User: The target is an acetyltransferase from Alphaproteobacteria.

Target sequence: MITYRDAIPTDAAGMSRVLQDIITLTGRQRASDEAFCLRSYIENPANVKCTVAVDEAGQVMGFQSLTIAGPDNAYGTPEGWGSIGTHVSPAAHGRGIGRTLFQHTRAAAEGAGVEQIDASIGADNPEGQGYYGAIGFATWREANGRVQKVFRIAK

Starting minibinder: QPPTPEEREFARRLAASDAGPYEKLKAYARFLDEHGAKSKSPLMKQLKRDFQKLALRVSEALWREHGRAQEQ

In silico complex, binder last:
Amino acid sequence: MITYRDAIPTDAAGMSRVLQDIITLTGRQRASDEAFCLRSYIENPANVKCTVAVDEAGQVMGFQSLTIAGPDNAYGTPEGWGSIGTHVSPAAHGRGIGRTLFQHTRAAAEGAGVEQIDASIGADNPEGQGYYGAIGFATWREANGRVQKVFRIAK
Amino acid sequence: QPPTPEEREFARRLAASDAGPYEKLKAYARFLDEHGAKSKSPLMKQLKRDFQKLALRVSEALWREHGRAQEQ
Repeated sequence: MITYRDAIPTDAAGMSRVLQDIITLTGRQRASDEAFCLRSYIENPANVKCTVAVDEAGQVMGFQSLTIAGPDNAYGTPEGWGSIGTHVSPAAHGRGIGRTLFQHTRAAAEGAGVEQIDASIGADNPEGQGYYGAIGFATWREANGRVQKVFRIAK
Repeated sequence: QPPTPEEREFARRLAASDAGPYEKLKAYARFLDEHGAKSKSPLMKQLKRDFQKLALRVSEALWREHGRAQEQ
């Protein structure tokens, strides 16, 4: 049984483990330490929502973060759009976790008045591109080694 | 559409709060996640606008290009 809930500070260690497992599988390097996870996903002032998926033992199996994109952000996400990141443990693939995480994120975006959600995905990440396409994101820009896909929330 | 009692109470509590902008943003996010889709009142619309303005003022450019979609 998988539980979906808001991330709390003690989840930072499990979120770090998820990111590190993904790095090990894919070789795509990124910040993944516990302190980074705490600051970026849990204590980020721009947070709209961060949902964790946890198993019966309390292990983090994945998480999805939604923040408000600021001016001059690193990815050219339009100011005021939501900016999304999705991270699912490789060991937990194929269980619909990413789709369920997005149900929570989409609801939070709607509640907060966010009208567009941007995913900025590496051109070297076909799995991520496929995920966002499957849940209803559509490509709106391809540049600088990245594919950006948008989900538009109906008013 | 008149505001609900929950909207009025949240707005009053926020206006009286001495909390800094980070704690106010957390309170907004929690309230809006729970109530924001349930109401189209002018007060709710204002609360959503106020949240987004505050988030933009205090936002830090945080980005997840390396943590993108390892979903499933």

Model: All structures and binding outcomes here are computed, not measured.

User: The binder's loop residue G67 only grazes target R30. What does G67A do to predicted affinity?

Model: It leaves it about the same. The alanine finds no lasting contact, though the binder shifts and its F51 meets target I68. The starting design remains the incumbent, the best so far.

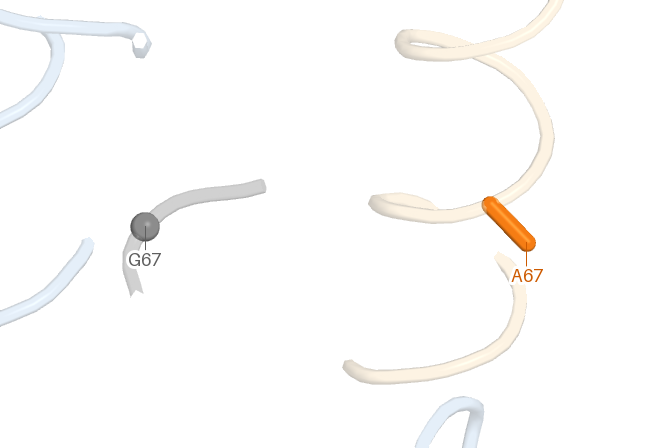
G67A, with the old binder overlaid on the new pose and no target residue near enough to draw; close-ups show old side chains gray, new ones orange and target residues blue. The close-ups each come from a single predicted structure, whose polar contacts are dashed; the text counts only contacts that most of the models share.

User: In binder helix 3, L56 rests against target I68 and E79. Does L56H reduce predicted affinity?

Model: Yes, it reduces it, and the mutant has no reliable modelled placement. Polar histidine may be a poor substitute for leucine beside the target's hydrophobic I68.

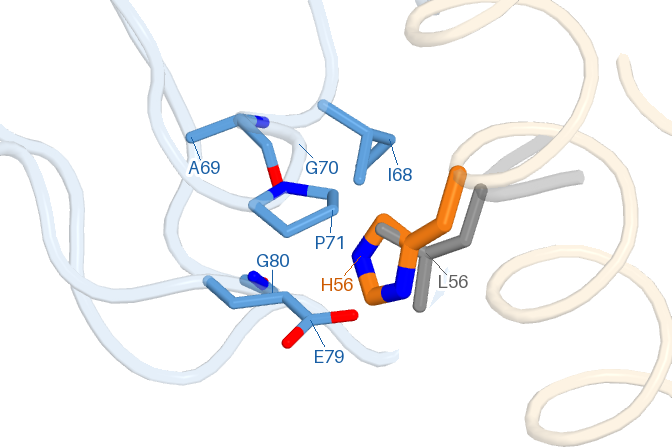
L56H near target I68 and E79.

User: Binder A55, next door, also touches target I68. Does A55L reduce affinity in the predictions?

Model: Yes, predicted affinity seems to decrease. The binder cannot be placed with confidence, so crowding by the larger leucine is only a guess.

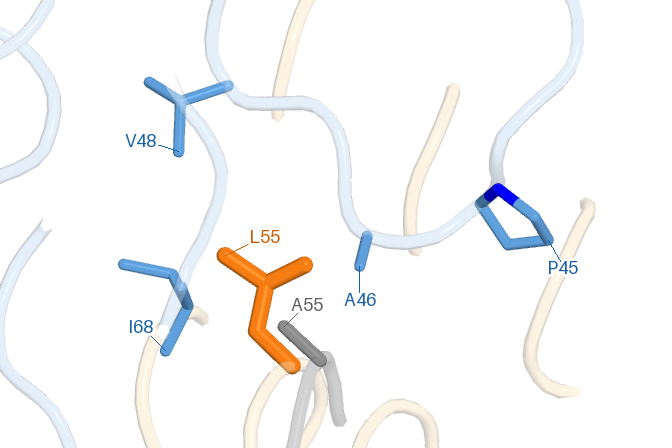
A55L among target P45, A46, V48 and I68.

User: Farther along helix 3, binder L62 has no consistent target partner. Is L62Y predicted to bind more strongly or more weakly than the incumbent?

Model: Far more strongly, as modelled. Y62 hydrogen-bonds to target S40 and packs against N44. The binder also repositions: its S59 hydrogen-bonds to the target backbone at I68 and G70, and its E60 meets target P71. Tyrosine's reach and hydroxyl probably suit a polar patch that leucine cannot use. L62Y becomes the incumbent.

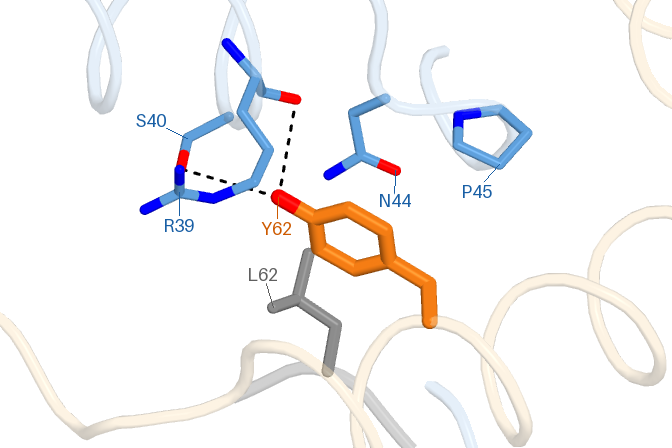
L62Y near target S40 and N44, with the old binder overlaid on the new pose.

User: Binder E60 touches target P71, while Q70, in the binder's tail, contacts target F36 and hydrogen-bonds with Y75 and the A31 backbone. What does E60R/Q70P do to predicted affinity?

Model: It raises it greatly, and both swaps carry forward. R60 still touches target P71, and P70 keeps only F36. Binder W63 gains target R39, and binder E71 and Q72 reach target R30, while the binder loses its A55 packing and S59 hydrogen bonds. Proline may stiffen the tail in a useful shape, but neither swap can be credited alone.

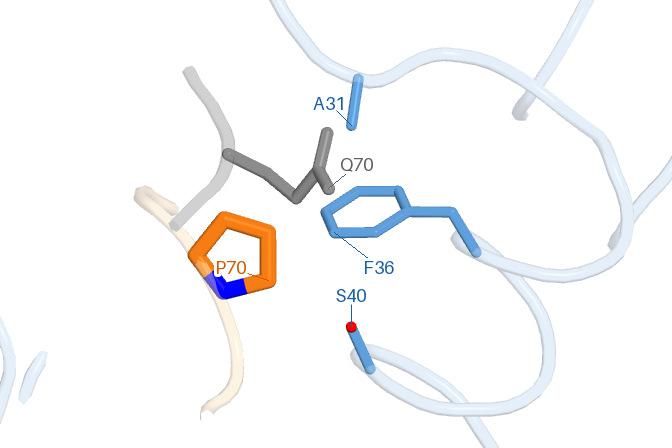
Q70P near target A31, F36 and S40, with the old binder overlaid on the new pose.

User: Binder L32, in helix 2, lies against target A112, and binder E71 against target R30 and Y75. Does L32V/E71D reduce predicted affinity?

Model: Yes, it reduces it sharply, and no trustworthy bound arrangement emerges. Both swaps shorten a side chain while keeping its character, so lost reach at either site could be responsible.

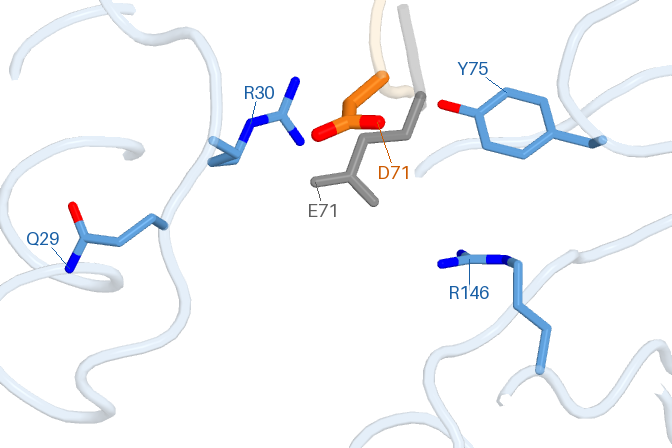
E71D near target R30 and Y75.

User: Binder D33, in helix 2, forms a salt bridge with target K49, touches A108 and sits near the like-charged D6. In the following binder loop, A37 touches target E110. Does D33H/A37R reduce modelled affinity?

Model: Yes, modelled affinity seems to fall steeply. H33 only brushes target K49 and A108, while R37 lies against target A107 and E110 without forming a salt bridge. The lost charge pair or the added loop bulk might explain it, but their effects cannot be separated.

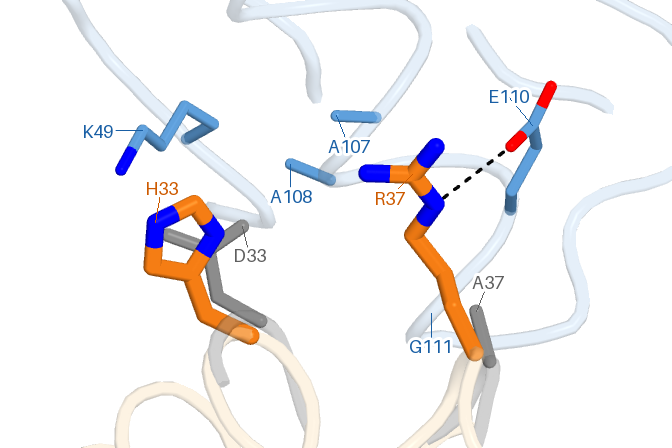
D33H/A37R near target K49, A107, A108 and E110.

User: Binder A55 now only skims target P45, A46 and I68. In this setting, is A55L a stronger or weaker predicted binder than the incumbent?

Model: Much weaker, by prediction. Leucine packs against target A46 and I68, and binder K48 gains contacts, but binder L25 loses target P45 and binder L32 loses A112. The extra bulk probably wedges helix 2 away, which would fit this swap's earlier setback too.

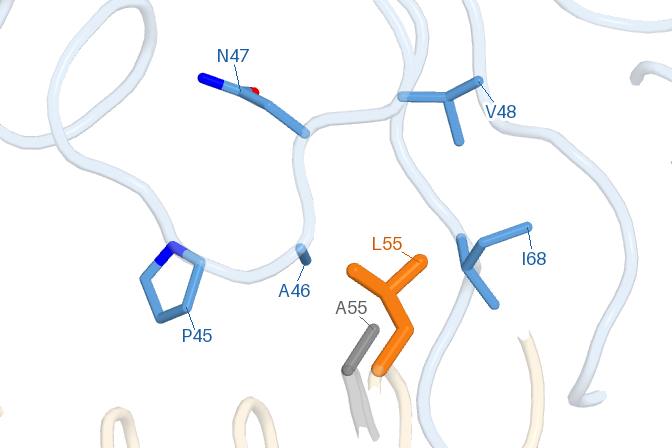
A55L beside target P45, A46 and I68.

User: In binder helix 2, A29 makes only glancing contact with target N47 and V48. What does A29R do to predicted affinity?

Model: It raises it. R29 hydrogen-bonds to the target backbone at P45 and N47 and packs against N47. Arginine's long side chain likely brings hydrogen-bond donors within reach of this loop's carbonyls. Binder Y62 also gains a hydrogen bond to target E43, though binder D33 and F51 lose some packing. A29R joins the incumbent.

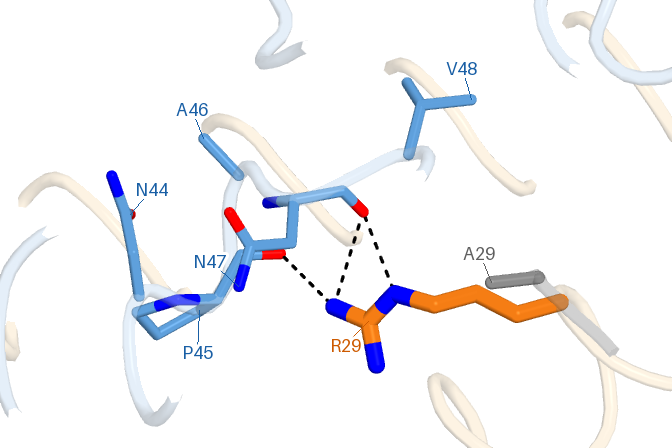
A29R beside target P45, N47 and V48.

User: In helix 3, binder K48 contacts target A112 and G113. Binder W63 covers target R39, S40 and N44, hydrogen-bonding to the last. Does K48T/W63Y reduce predicted affinity?

Model: Yes, it reduces it. T48 keeps the same partners, while Y63 keeps the hydrogen bond but loses the packing. Binder Y62 trades its bond to target E43 for one to the R39 backbone. The smaller ring may cover this patch less well, although K48T could also contribute.

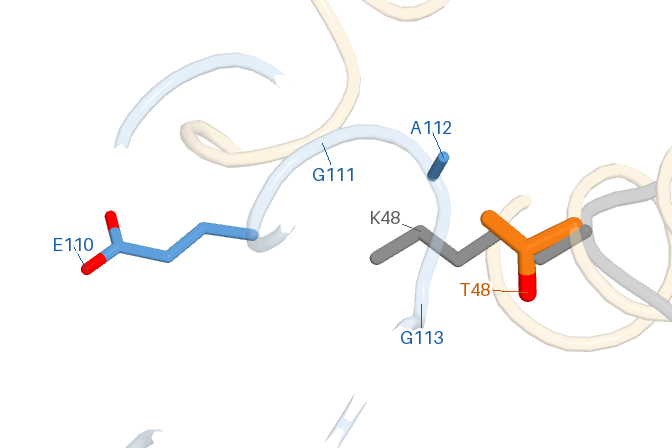
K48T near target A112 and G113.

User: Does K48H alone, at that same contact with target A112 and G113, reduce computed affinity?

Model: Yes, computed affinity seems to decrease. Histidine retains both partners and adds a hydrogen bond to the backbone of target G111, but binder F51 and Q52 lose their packing against target I68. That packing may be worth more than the new bond.

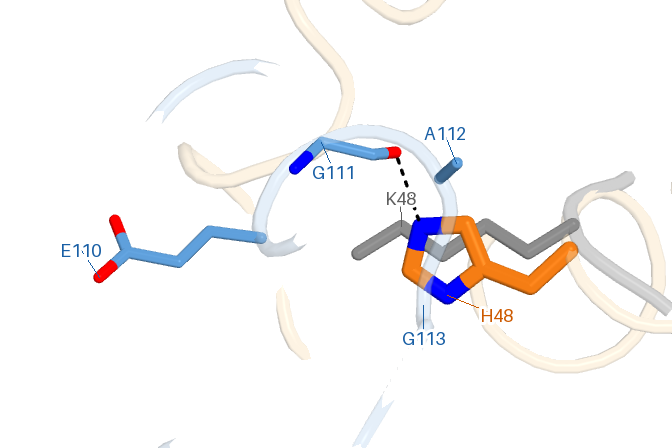
K48H near target G111, A112 and G113.

User: In the tail, binder E71 now forms a salt bridge with target R30 and touches F36. Is E71Q a stronger or weaker predicted binder than the incumbent?

Model: Neither, it is predicted to be about on par, so E71 stays. Glutamine keeps the contact with target F36 without the salt bridge, suggesting that the charge adds little.

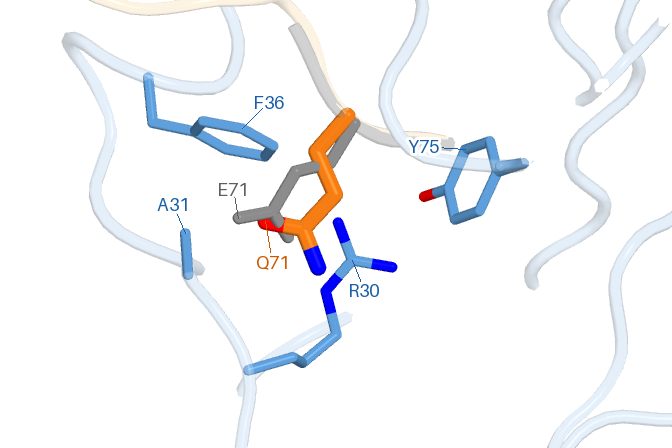
E71Q near target R30 and F36.

User: Another binder tail residue, R68, makes a salt bridge with the target's D33 and leans on its F36. What does R68A do to predicted affinity?

Model: It leaves it essentially alone, and the incumbent stands. Alanine has no persistent target contact, so the arginine's interactions appear dispensable, perhaps because water competes for them.

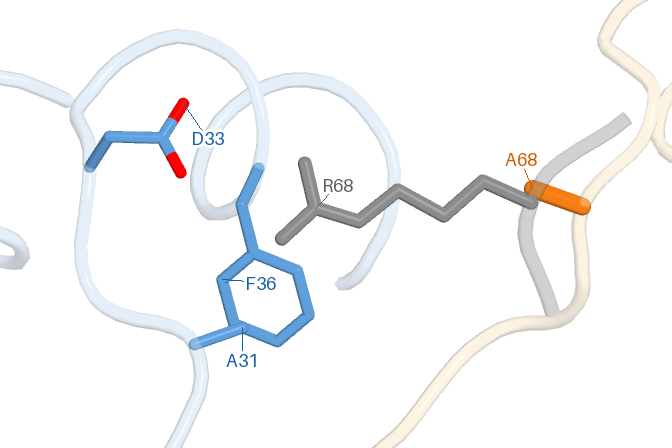
R68A near target A31, D33 and F36.

User: Binder F51, in helix 3, spans target I68 and A112. Does F51V reduce predicted affinity?

Model: Yes, it reduces it severely, leaving no dependable model of the complex. Valine is probably too short to bridge these hydrophobic residues, and it is also less favorable in a helix.

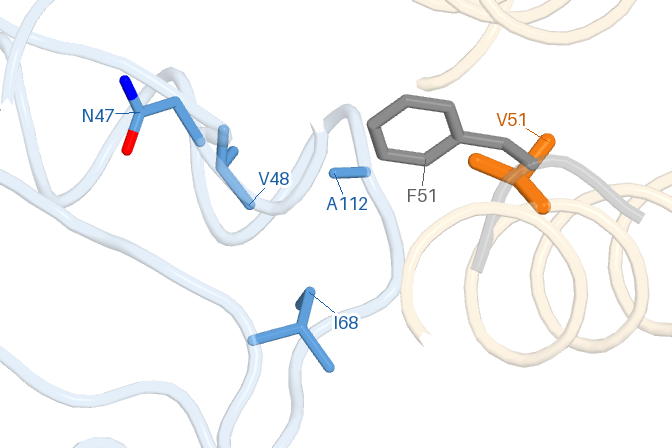
F51V among target V48, I68 and A112.

User: Binder R29 bonds to the target backbone at P45 and N47, and binder R68 contacts target D33 and F36. Does R29E/R68M reduce expected affinity?

Model: Yes, expected affinity seems to drop a long way. E29 merely grazes target N47, M68 has no stable partner, and binder F51 loses target I68. Glutamate cannot donate hydrogen bonds to backbone carbonyls. Together with the tolerance of R68A, that points toward position 29, though neither of these swaps is tested alone.

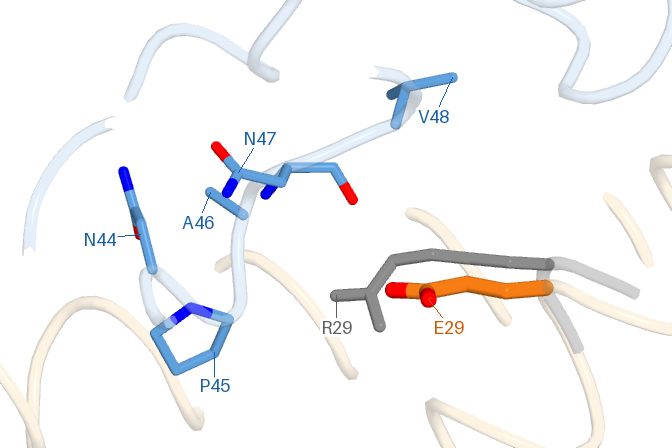
R29E beside target P45 and N47.

User: Binder D33 still has its salt bridge to target K49. Is D33N a stronger or weaker predicted binder than the incumbent?

Model: Neither, the prediction is about level, and D33 stays. Asparagine only brushes target K49 and A108, much as histidine does. Losing this salt bridge is therefore unlikely to explain the D33H/A37R result by itself.

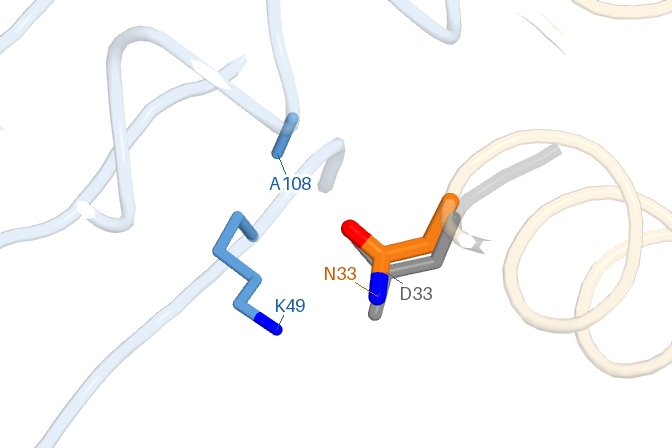
D33N near target K49 and A108.

User: Binder S59, in helix 3, sits against target P45 and A46. What does S59Y do to predicted affinity?

Model: It reduces it greatly. Tyrosine contacts target A46 and G70, but binder Y62 and W63 lose their hydrogen bonds to target E43 and N44. Binder R68 also leaves target F36 and approaches the like-charged R39. The ring probably needs more room than this site offers, displacing its neighbors.

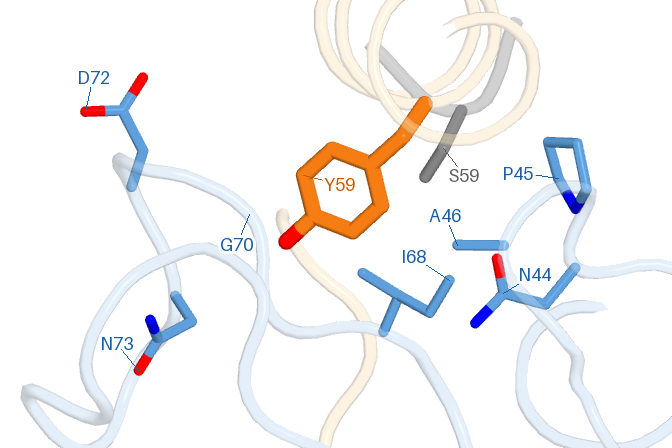
S59Y near target P45, A46 and G70.

User: In the loop after helix 2, binder G36 lightly touches target G111. Does G36H reduce predicted affinity?

Model: Yes, it reduces it by a wide margin. Histidine packs against target E110 and G111, while binder A37 loses E110. These contacts hardly explain so large a drop, though the loop may need glycine's backbone freedom.

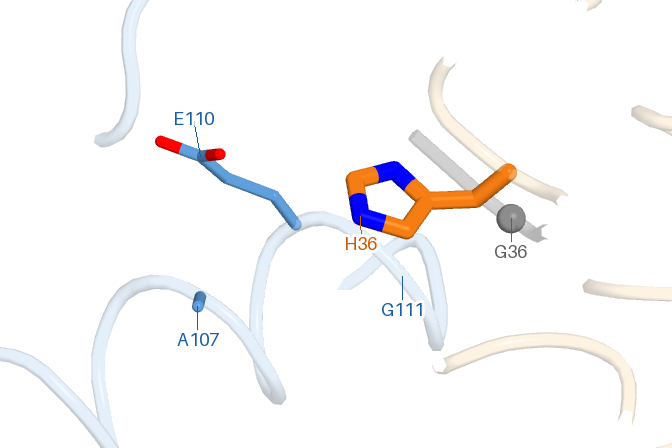
G36H near target A107, E110 and G111.

User: Which design comes out best overall?

Model: The one carrying A29R/E60R/L62Y/Q70P. It is predicted to bind far better than the start, with a confidently modelled interface.

Its sequence is: QPPTPEEREFARRLAASDAGPYEKLKAYRRFLDEHGAKSKSPLMKQLKRDFQKLALRVSRAYWREHGRAPEQ

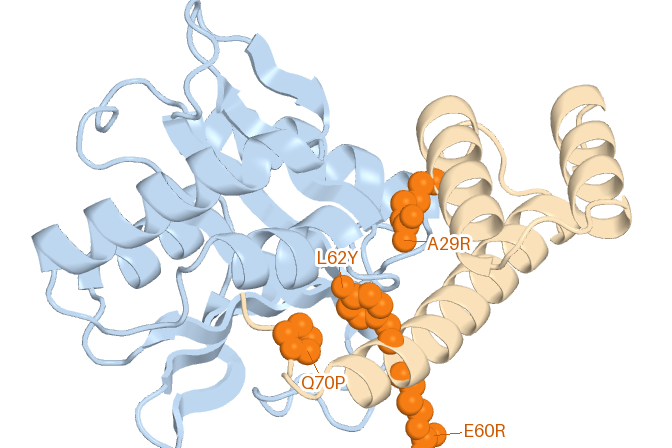
The final complex, with the target pale blue, the binder pale orange and the side chains of A29R/E60R/L62Y/Q70P as orange spheres.

User: What does this target want from a binder?

Model: The predictions favor side chains that both pack and hydrogen-bond along the target's R39 to N47 stretch. On the binder, that means arginine at 29 to reach the loop backbone, tyrosine at 62 and probably tryptophan at 63. Binder Y22, L25 and V58 also surround target P45, though they are never varied.

They also favor hydrophobic cover for target I68 and A112, with a large ring at binder position 51 and leucine at 56, beside the hydrogen bonds from binder Q52 to the target backbone. Lysine fares better than histidine at 48. Binder R60 and P70 are supported only as a pair, and the tail's Q72 makes extensive but untested contacts, including target S65, T67 and S83 to G85. The salt bridges from binder D33, R68 and E71 each appear dispensable.

The changes to avoid in the binder, by these predictions, are bulk at A55, S59 or G36, a smaller side chain at F51, histidine at L56 and probably negative charge at 29. A larger side chain that gains a local contact tends to fare worse when it costs the binder established contacts elsewhere.